Designing a minibinder against a DUF6193 family protein

The target is a DUF6193 family natural product biosynthesis protein from Streptomyces xanthochromogenes.

Target sequence: MAEDLPHRTPQEDWEEVLALCRPPHRDGDEWTPTLWRLVQTASQDPLLRTLYPWIAVGQLHVARTADWLNKPDPYPSIAAAYGEFSVIAYPPGKGAVLLRTQSPAEAVAWTVNLIREEEFNKKA

Starting binder sequence: MVQDEFFNKIAKKLSKKYSKKEIKKAQKKAKKYSLDELKELGKELVKDVLSDKEIEEFIELVESNGGSNERQLRIIIIFLLRKIYYIKN

Predicted structure:
């Protein structure tokens, strides 16, 4: 585990994710402004800021390690488009939509609670 | 939502063409590939499955999601391959 691997930190990944959707936004871009609101909110959450974020196709994902390409976590993701946020269950491509909301804070809070439940159940 | 729906549609079409073994092999390649190799992999994955119009839409979606950046393109490609893998299960 303590091998000589390139290390990224959660902060580096949050900075990259914020940069991907930071204003100014192009006219007619209907996804990036909504995603920007989400990522700003999520990056401030005490739990999520300790995790490694990544963006794929308008969705925010998080993982416990920098090696998430090899070791994904079974956490929900949050899709952002047109002023709406959808919390989507793991796994990609099959997971159900668990919540639809216009509040990025609500979407983040739901996701955080689901992550906490997943981690608690692992220890039980 | 529209971007995710289109991406899921593509993943479902690709899941009918590729085996789990082929998807795992593509994942290993994507983790090592350069930007140009990633672009070619993405095009190869879809070329015989999507119509020309759908290919143009796929390319635009990837570019609008930061696909000119090597790390971001790798993320998008790996995400697509994971969707395909899970759909097959």
């Amino acid at each position: 585990m303590a091998e000589d691997l390139p290390h990224r930190t959660p902060q580096e990944d949050w900075e990259e994710v914020l940069a991907l959707c930071r204003p100014p936004h192009r006219d007619g871009d209907e996804w990036t402004p909504t995603l920007w609101r989400l990522v700003q909110t999520a990056s401030q959450d005490p739990l999520l800021r300790t995790l490694y974020p990544w963006i794929a196709v308008g969705q925010l994902h998080v993982a416990r390690t920098a090696d998430w390409l090899n070791k994904p976590d079974p956490y929900p993701s949050i899709a952002a488009a047109y002023g709406e946020f959808s919390v989507i269950a793991y796994p990609p491509g099959k997971g159900a939509v668990l919540l639809r909301t216009q509040s990025p804070a609500e979407a983040v809070a739901w996701t955080v609670n689901l992550i906490r439940e997943e981690e608690f159940n692992k220890k039980a | 939502m529209v971007q995710d729906e289109f991406f899921n549609k593509i993943a479902k079409k690709l899941s009918k063409k590729y085996s789990k073994k082929e998807i795992k092999k593509a994942q290993k390649k994507a983790k090592k590939y350069s930007l140009d190799e990633l672009k070619e992999l993405g095009k190869e994955l879809v070329k015989d499955v999507l119509s020309d119009k759908e290919i143009e839409e796929f390319i635009e979606l990837v570019e609008s999601n930061g696909g000119s950046n090597e790390r971001q393109l790798r993320i998008i490609i790996i995400f697509l391959l994971r969707k395909i893998y899970y759909i097959k299960n």

Every structure and binding outcome here is a computed prediction, and none has been measured.

Q: The starting binder is the first reference. Its Asp4, in helix 1, hydrogen-bonds to target Gln59, and its Phe79, in helix 5, lies against target Trp54, Ala56, Val57, His61 and Pro92. Is D4K/F79L predicted to enhance binding?

A: No, predicted binding falls sharply, and the variant finds no reliable placement. Either the charge reversal or the lost ring could be responsible.

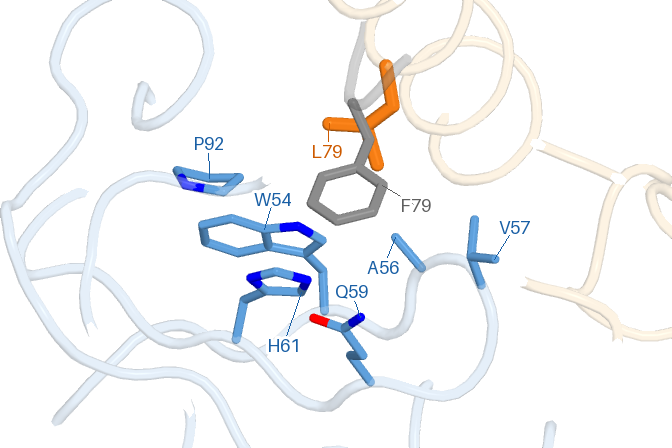
F79L beside target Trp54, Val57 and Pro92, with the old side chain gray, the new one orange and target residues blue. Dashes in these pictures mark polar contacts in a single prediction; the text goes by what most predictions agree on, which may be fewer bonds.

Q: Binder Asn69, in a loop, has no lasting target contact. Binder Arg71, in helix 5, forms salt bridges with target Asp13 and Glu16 while touching the like-charged target Arg8. How should N69D/R71Y affect complex formation?

A: It is predicted to be strongly disfavoured, leaving the binding geometry uncertain. Removing a positive charge and adding a negative one near an acidic patch is a plausible cause.

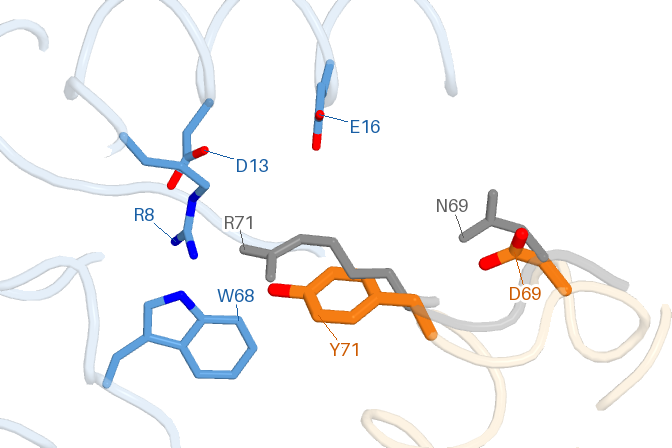
N69D/R71Y with target Arg8, Asp13, Glu16 and Trp68.

Q: In binder helix 5, Arg82 hydrogen-bonds to the backbone of target Trp68 and Leu69. Binder Tyr86 hydrogen-bonds to target Tyr90 and rests on Pro91 and Pro92. With R82I/Y86L, is predicted binding increased, decreased or unchanged?

A: Greatly decreased, with no dependable complex modelled. Neither new side chain can hydrogen-bond, which may explain it.

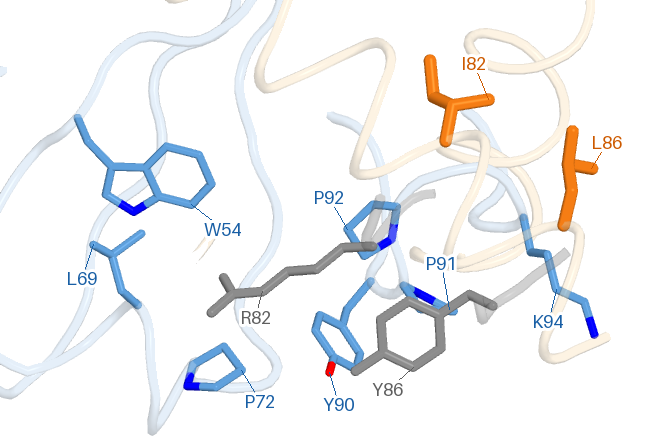
R82I/Y86L overlaid on the reference pose, with target Leu69, Pro72, Tyr90 and Pro92.

Q: R71A/R82K changes both the binder's salt-bridging arginine and its backbone-binding one. Does the variant gain or lose predicted affinity?

A: It loses a great deal and docks without confidence. Alanine cannot form salt bridges, and lysine keeps the charge but has fewer hydrogen-bonding options than arginine. Their shares of the loss are unknown.

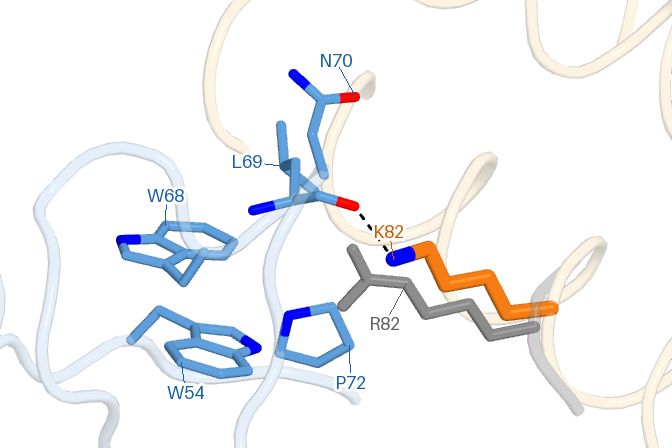
R82K with target Trp68, Leu69 and Pro72.

Q: In helix 5, binder Lys83 touches target Pro92 and Gly93, beside binder Tyr86 on the same target loop. For K83T/Y86N, what is the direction of any predicted change in binding?

A: Upward, and this variant becomes the reference. Thr83 touches Pro92, while Asn86 meets Pro91 and hydrogen-bonds to the Pro92 backbone. Binder Asn65 also gains a bond to the backbone of target Val57. Shorter polar side chains may fit this loop better.

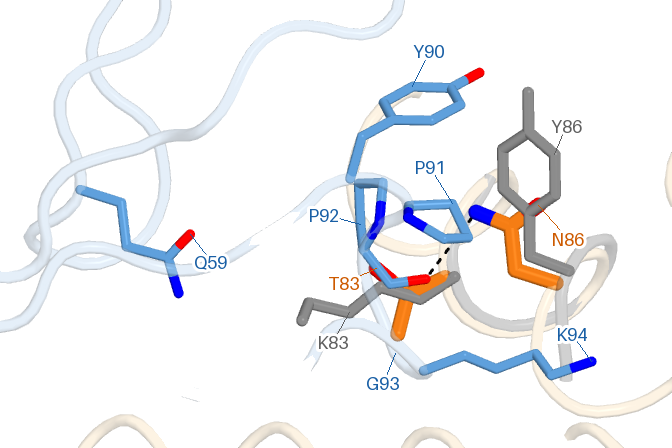
K83T/Y86N with target Tyr90, Pro91, Pro92 and Gly93.

Q: Binder Gln3, in helix 1, contacts target Trp31 and Val57. Binder Asn65, in helix 4, hydrogen-bonds to the backbone of target Val57 and Gly58. Which way does predicted affinity move with Q3L/N65Y?

A: Downward. Leu3 keeps the same neighbours, but Tyr65 trades the backbone bonds for one to target Trp31, and binder Gln72 loses its bond to the target Ile55 backbone. The bulky ring may crowd this spot.

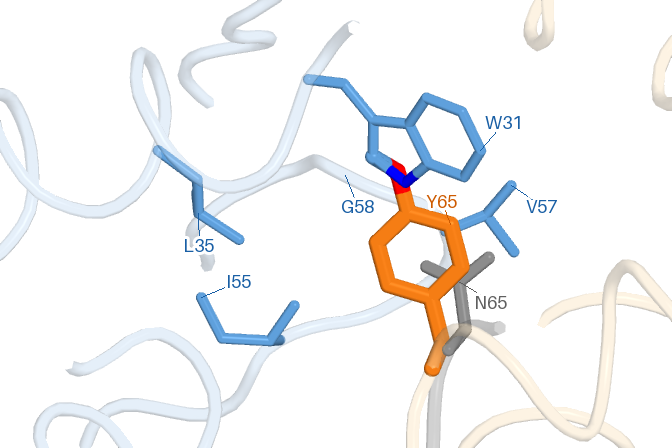
N65Y with target Trp31, Val57 and Gly58.

Q: Q3R/R71Q alters binder Gln3, on target Trp31 and Val57, and binder Arg71, at the acidic patch. Is it predicted to enhance binding?

A: No, predicted binding is much reduced. Arg3 keeps only Trp31, and Gln71 holds no lasting contact. The binder's net charge is unchanged, suggesting that where the charge sits matters.

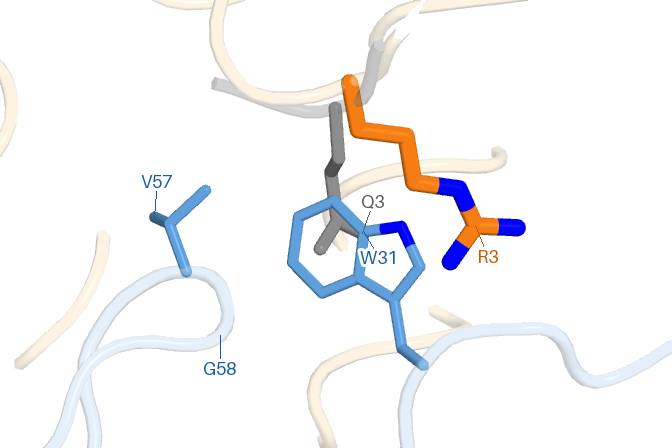
Q3R with target Trp31, Val57 and Gly58.

Q: Binder Phe7, in helix 1, touches target Val57, and binder Phe79 covers target Ala56, Val57, His61 and Pro92. How should F7I/F79A affect complex formation?

A: It is predicted to be disfavoured. Ile7 still reaches Val57 and binder Val2 gains target Tyr82, but Ala79 only grazes Ala56, probably leaving a gap.

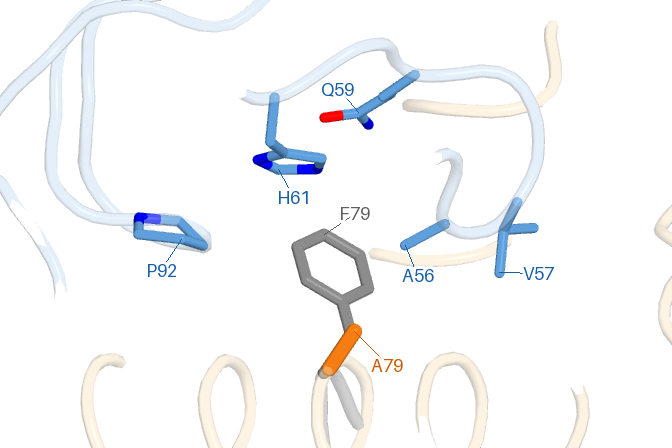
F79A with target Ala56, Val57, His61 and Pro92.

Q: Binder Lys31, in helix 2, hydrogen-bonds to target Asn70, and binder Phe79 still spans target Ala56 to Pro92. With K31L/F79H, is predicted binding increased, decreased or unchanged?

A: Increased, so both mutations enter the reference. Leu31 nestles against target Leu69 and Asn70, and His79 keeps Ala56 and Pro92, though binder Asn65 loses its Val57 backbone bond. Added nonpolar contact with Leu69, a smaller polar ring at 79, or both may help.

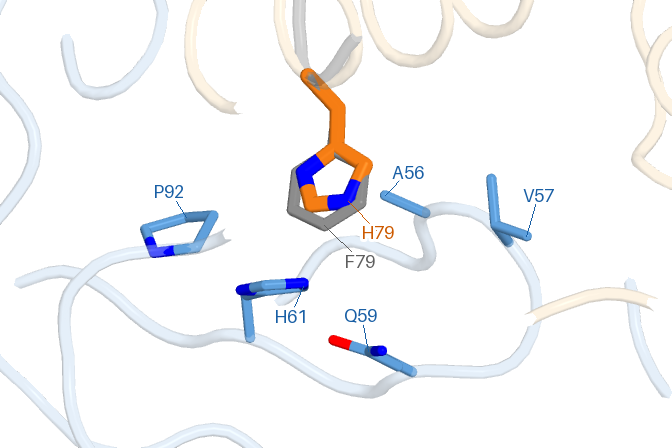
F79H with target Ala56, Val57, His61 and Pro92.

Q: In binder helix 5, Ile75 sits on target Trp54 and Trp68, and Ile78 on target Leu69. Does I75V/I78V gain or lose predicted affinity?

A: It loses affinity. The valines keep those partners, but binder Arg82 loses its bond to the target Trp68 backbone. Each valine is a carbon shorter and probably fills this hydrophobic surface less well.

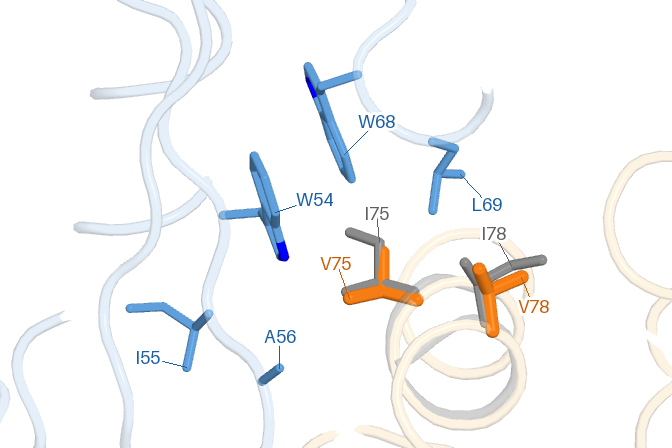
I75V/I78V with target Trp54, Trp68 and Leu69.

Q: Binder Leu31 lies on target Leu69 and Asn70, and binder Arg71 pairs with target Asp13 and Glu16. For L31F/R71T, what is the direction of any predicted change?

A: Downward: modelled binding deteriorates. Phe31 keeps both neighbours and binder Ile75 gains target Ala56, but Thr71 makes no lasting contact and binder Arg82 loses its Trp68 bond. The missing salt bridges are the likeliest cause.

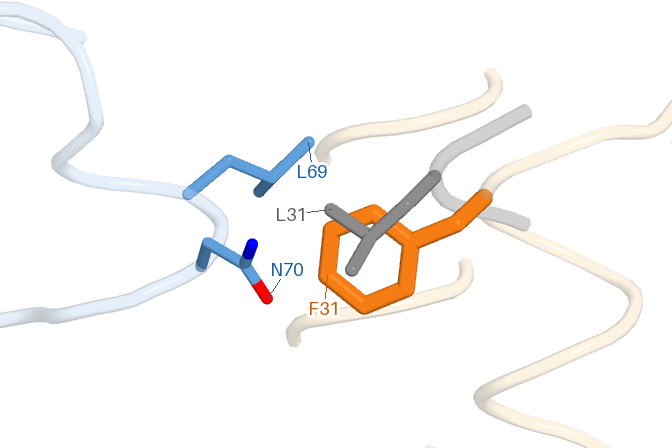
L31F with target Leu69 and Asn70.

Q: L31G/H79V replaces the binder's leucine on target Leu69 and Asn70 and its histidine on target Ala56 and Pro92. Which way does predicted affinity move?

A: Steeply downward. Gly31 loses its contacts and Val79 keeps only Ala56. Binder Leu61 and Ile87 also leave target Val57 and Gly93, respectively. Besides the lost packing, glycine may destabilise helix 2.

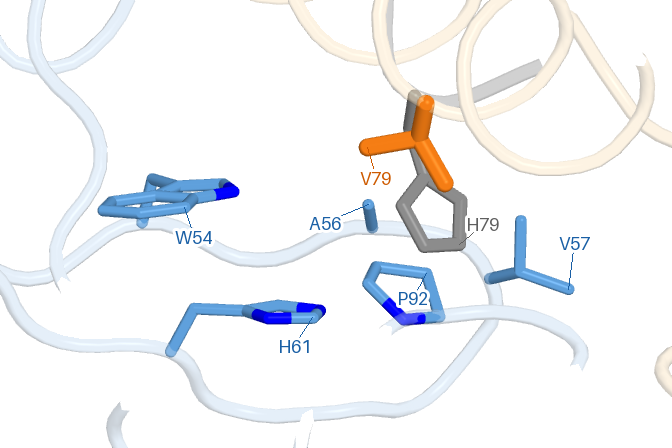
H79V with target Ala56, Val57 and Pro92.

Q: Binder Val2, in the N-terminal loop, brushes target Tyr82, and binder Phe7 touches target Val57. Is V2P/F7M predicted to enhance binding?

A: Yes, and the variant becomes the reference. Pro2 rests on target Ala81 and Tyr82, and Met7 keeps Val57. Binder Gln3 gains Val57 and a bond to the target Gly58 backbone, while binder Asp4 swaps its hydrogen bond to target Gln59 for packing. Rigid proline and flexible methionine may together seat helix 1 better.

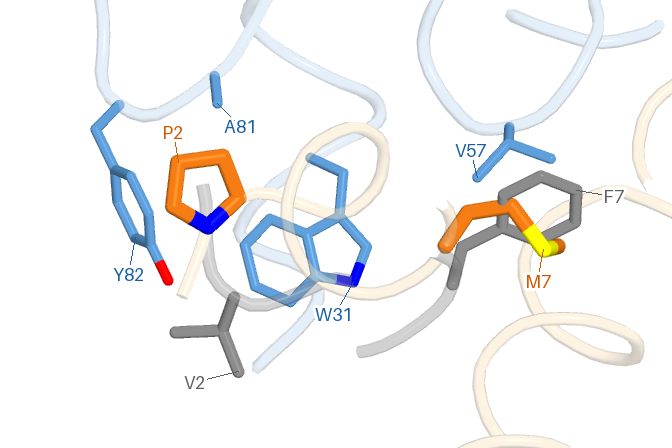
V2P/F7M with target Val57, Ala81 and Tyr82.

Q: Binder Asn65 bonds to the backbone of target Val57 and Gly58, while binder Ile76, in helix 5, has no lasting target contact. How should N65V/I76K affect complex formation?

A: It is predicted to be about unaffected, and the reference stays. Val65 contacts target Leu35 and Ile55, Lys76 remains unengaged, and binder Arg71 packs against target Glu16. This packing may offset the lost hydrogen bonds, which include those from binder Gln72 to target Ile55 and binder Arg82 to target Trp68.

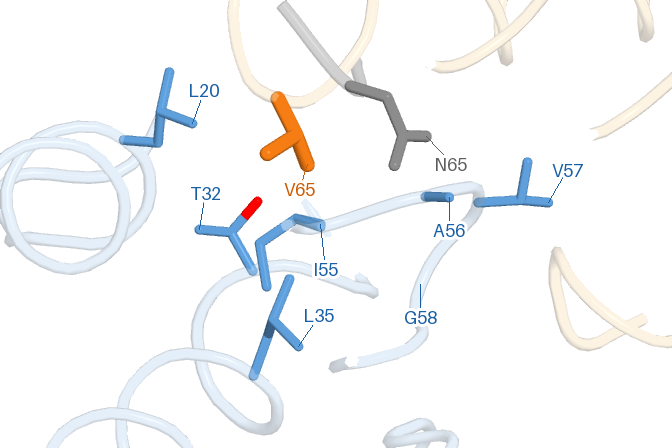
N65V with target Leu35, Ile55, Val57 and Gly58.

Q: Binder Asp4 touches target Gln59 and Ala79. Binder Asn86 touches target Pro91 and Lys94 and bonds to the Pro92 backbone. With D4S/N86L, is predicted binding increased, decreased or unchanged?

A: Decreased. Ser4 keeps only Gln59, and Leu86 lies along target Tyr90, Pro91 and Pro92 without the hydrogen bond. Binder Ile75 and His79 lose target Ala56 and Pro92, respectively. The loop may prefer a polar partner at 86.

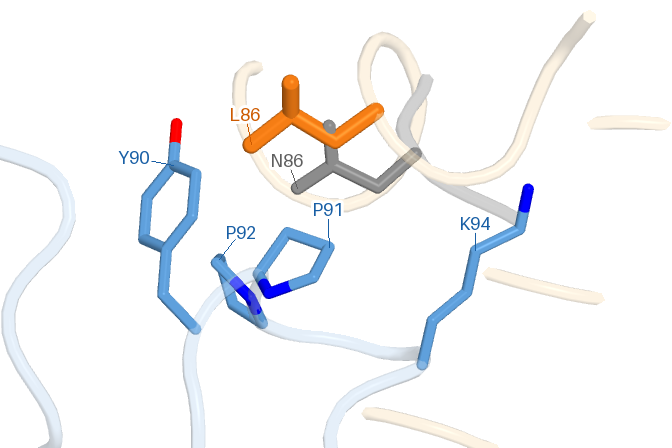
N86L with target Tyr90, Pro91, Pro92 and Lys94.

Q: Binder Ile75 contacts target Trp54, Ala56 and Trp68, and binder His79 contacts target Ala56, Val57 and Pro92. Does I75V/H79W gain or lose predicted affinity?

A: It loses affinity. Val75 gives up Ala56 and Trp79 gives up Pro92, while binder Asn65 loses its packing on Val57 and binder Arg82 its Trp68 bond. Valine may be too small, tryptophan too large, or both.

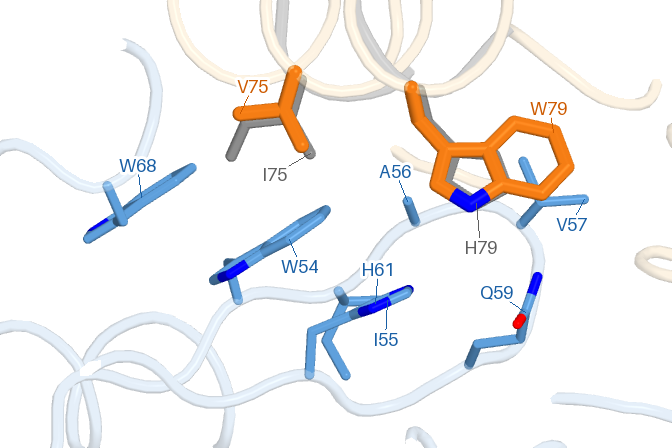
I75V/H79W with target Trp54, Ala56, Val57 and Trp68.

Q: In helix 5, binder Arg74 leans on target Leu69, next to binder Ile75 on target Trp54, Ala56 and Trp68. For R74G/I75E, what is the direction of any predicted change?

A: Sharply downward, with no trustworthy placement. Burying glutamate against tryptophans is probably costly, and glycine may weaken the helix.

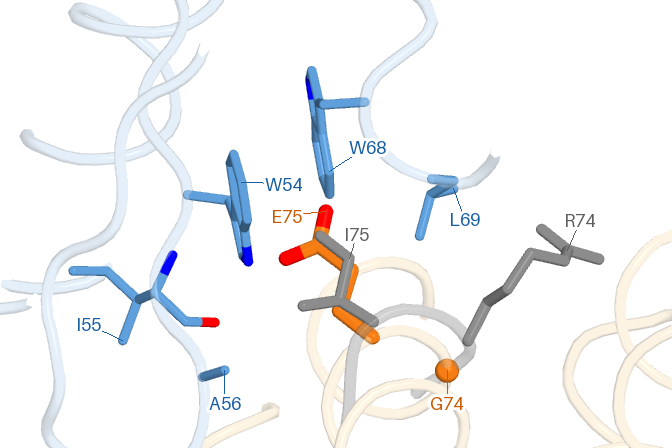
R74G/I75E overlaid on the reference pose, with target Trp54, Trp68 and Leu69.

The best design carries K83T/Y86N, K31L/F79H and V2P/F7M. It is predicted to bind far better than the start, with a confidently modelled interface.

Final binder sequence: MPQDEFMNKIAKKLSKKYSKKEIKKAQKKALKYSLDELKELGKELVKDVLSDKEIEEFIELVESNGGSNERQLRIIIIHLLRTIYNIKN

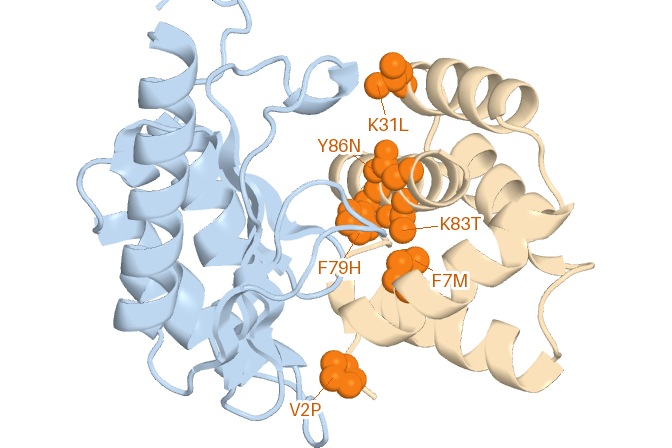
The final complex, with the target pale blue, the binder pale orange and side chains that differ from the start as orange spheres.

Because mutations came in pairs, preferences at single positions are inferences. The predictions favour an interface built on binder helix 5: Arg71 for target Asp13 and Glu16, isoleucines at 75 and 78 for target Trp54, Trp68 and Leu69, and Arg82 for the backbone of target Trp68 and Leu69. They favour a moderately sized ring such as histidine at 79, and short polar residues at 83 and 86 along the target Pro92 loop. Around this core, they favour binder Leu31 on target Leu69, Pro2 on target Tyr82 and Met7 on target Val57, while binder position 65 appears to accept asparagine or valine.

The predictions argue against replacing Arg71 or Arg82, shrinking or charging position 75, putting an aliphatic residue or tryptophan at 79, placing leucine at 86, and introducing glycine into the contacting helices.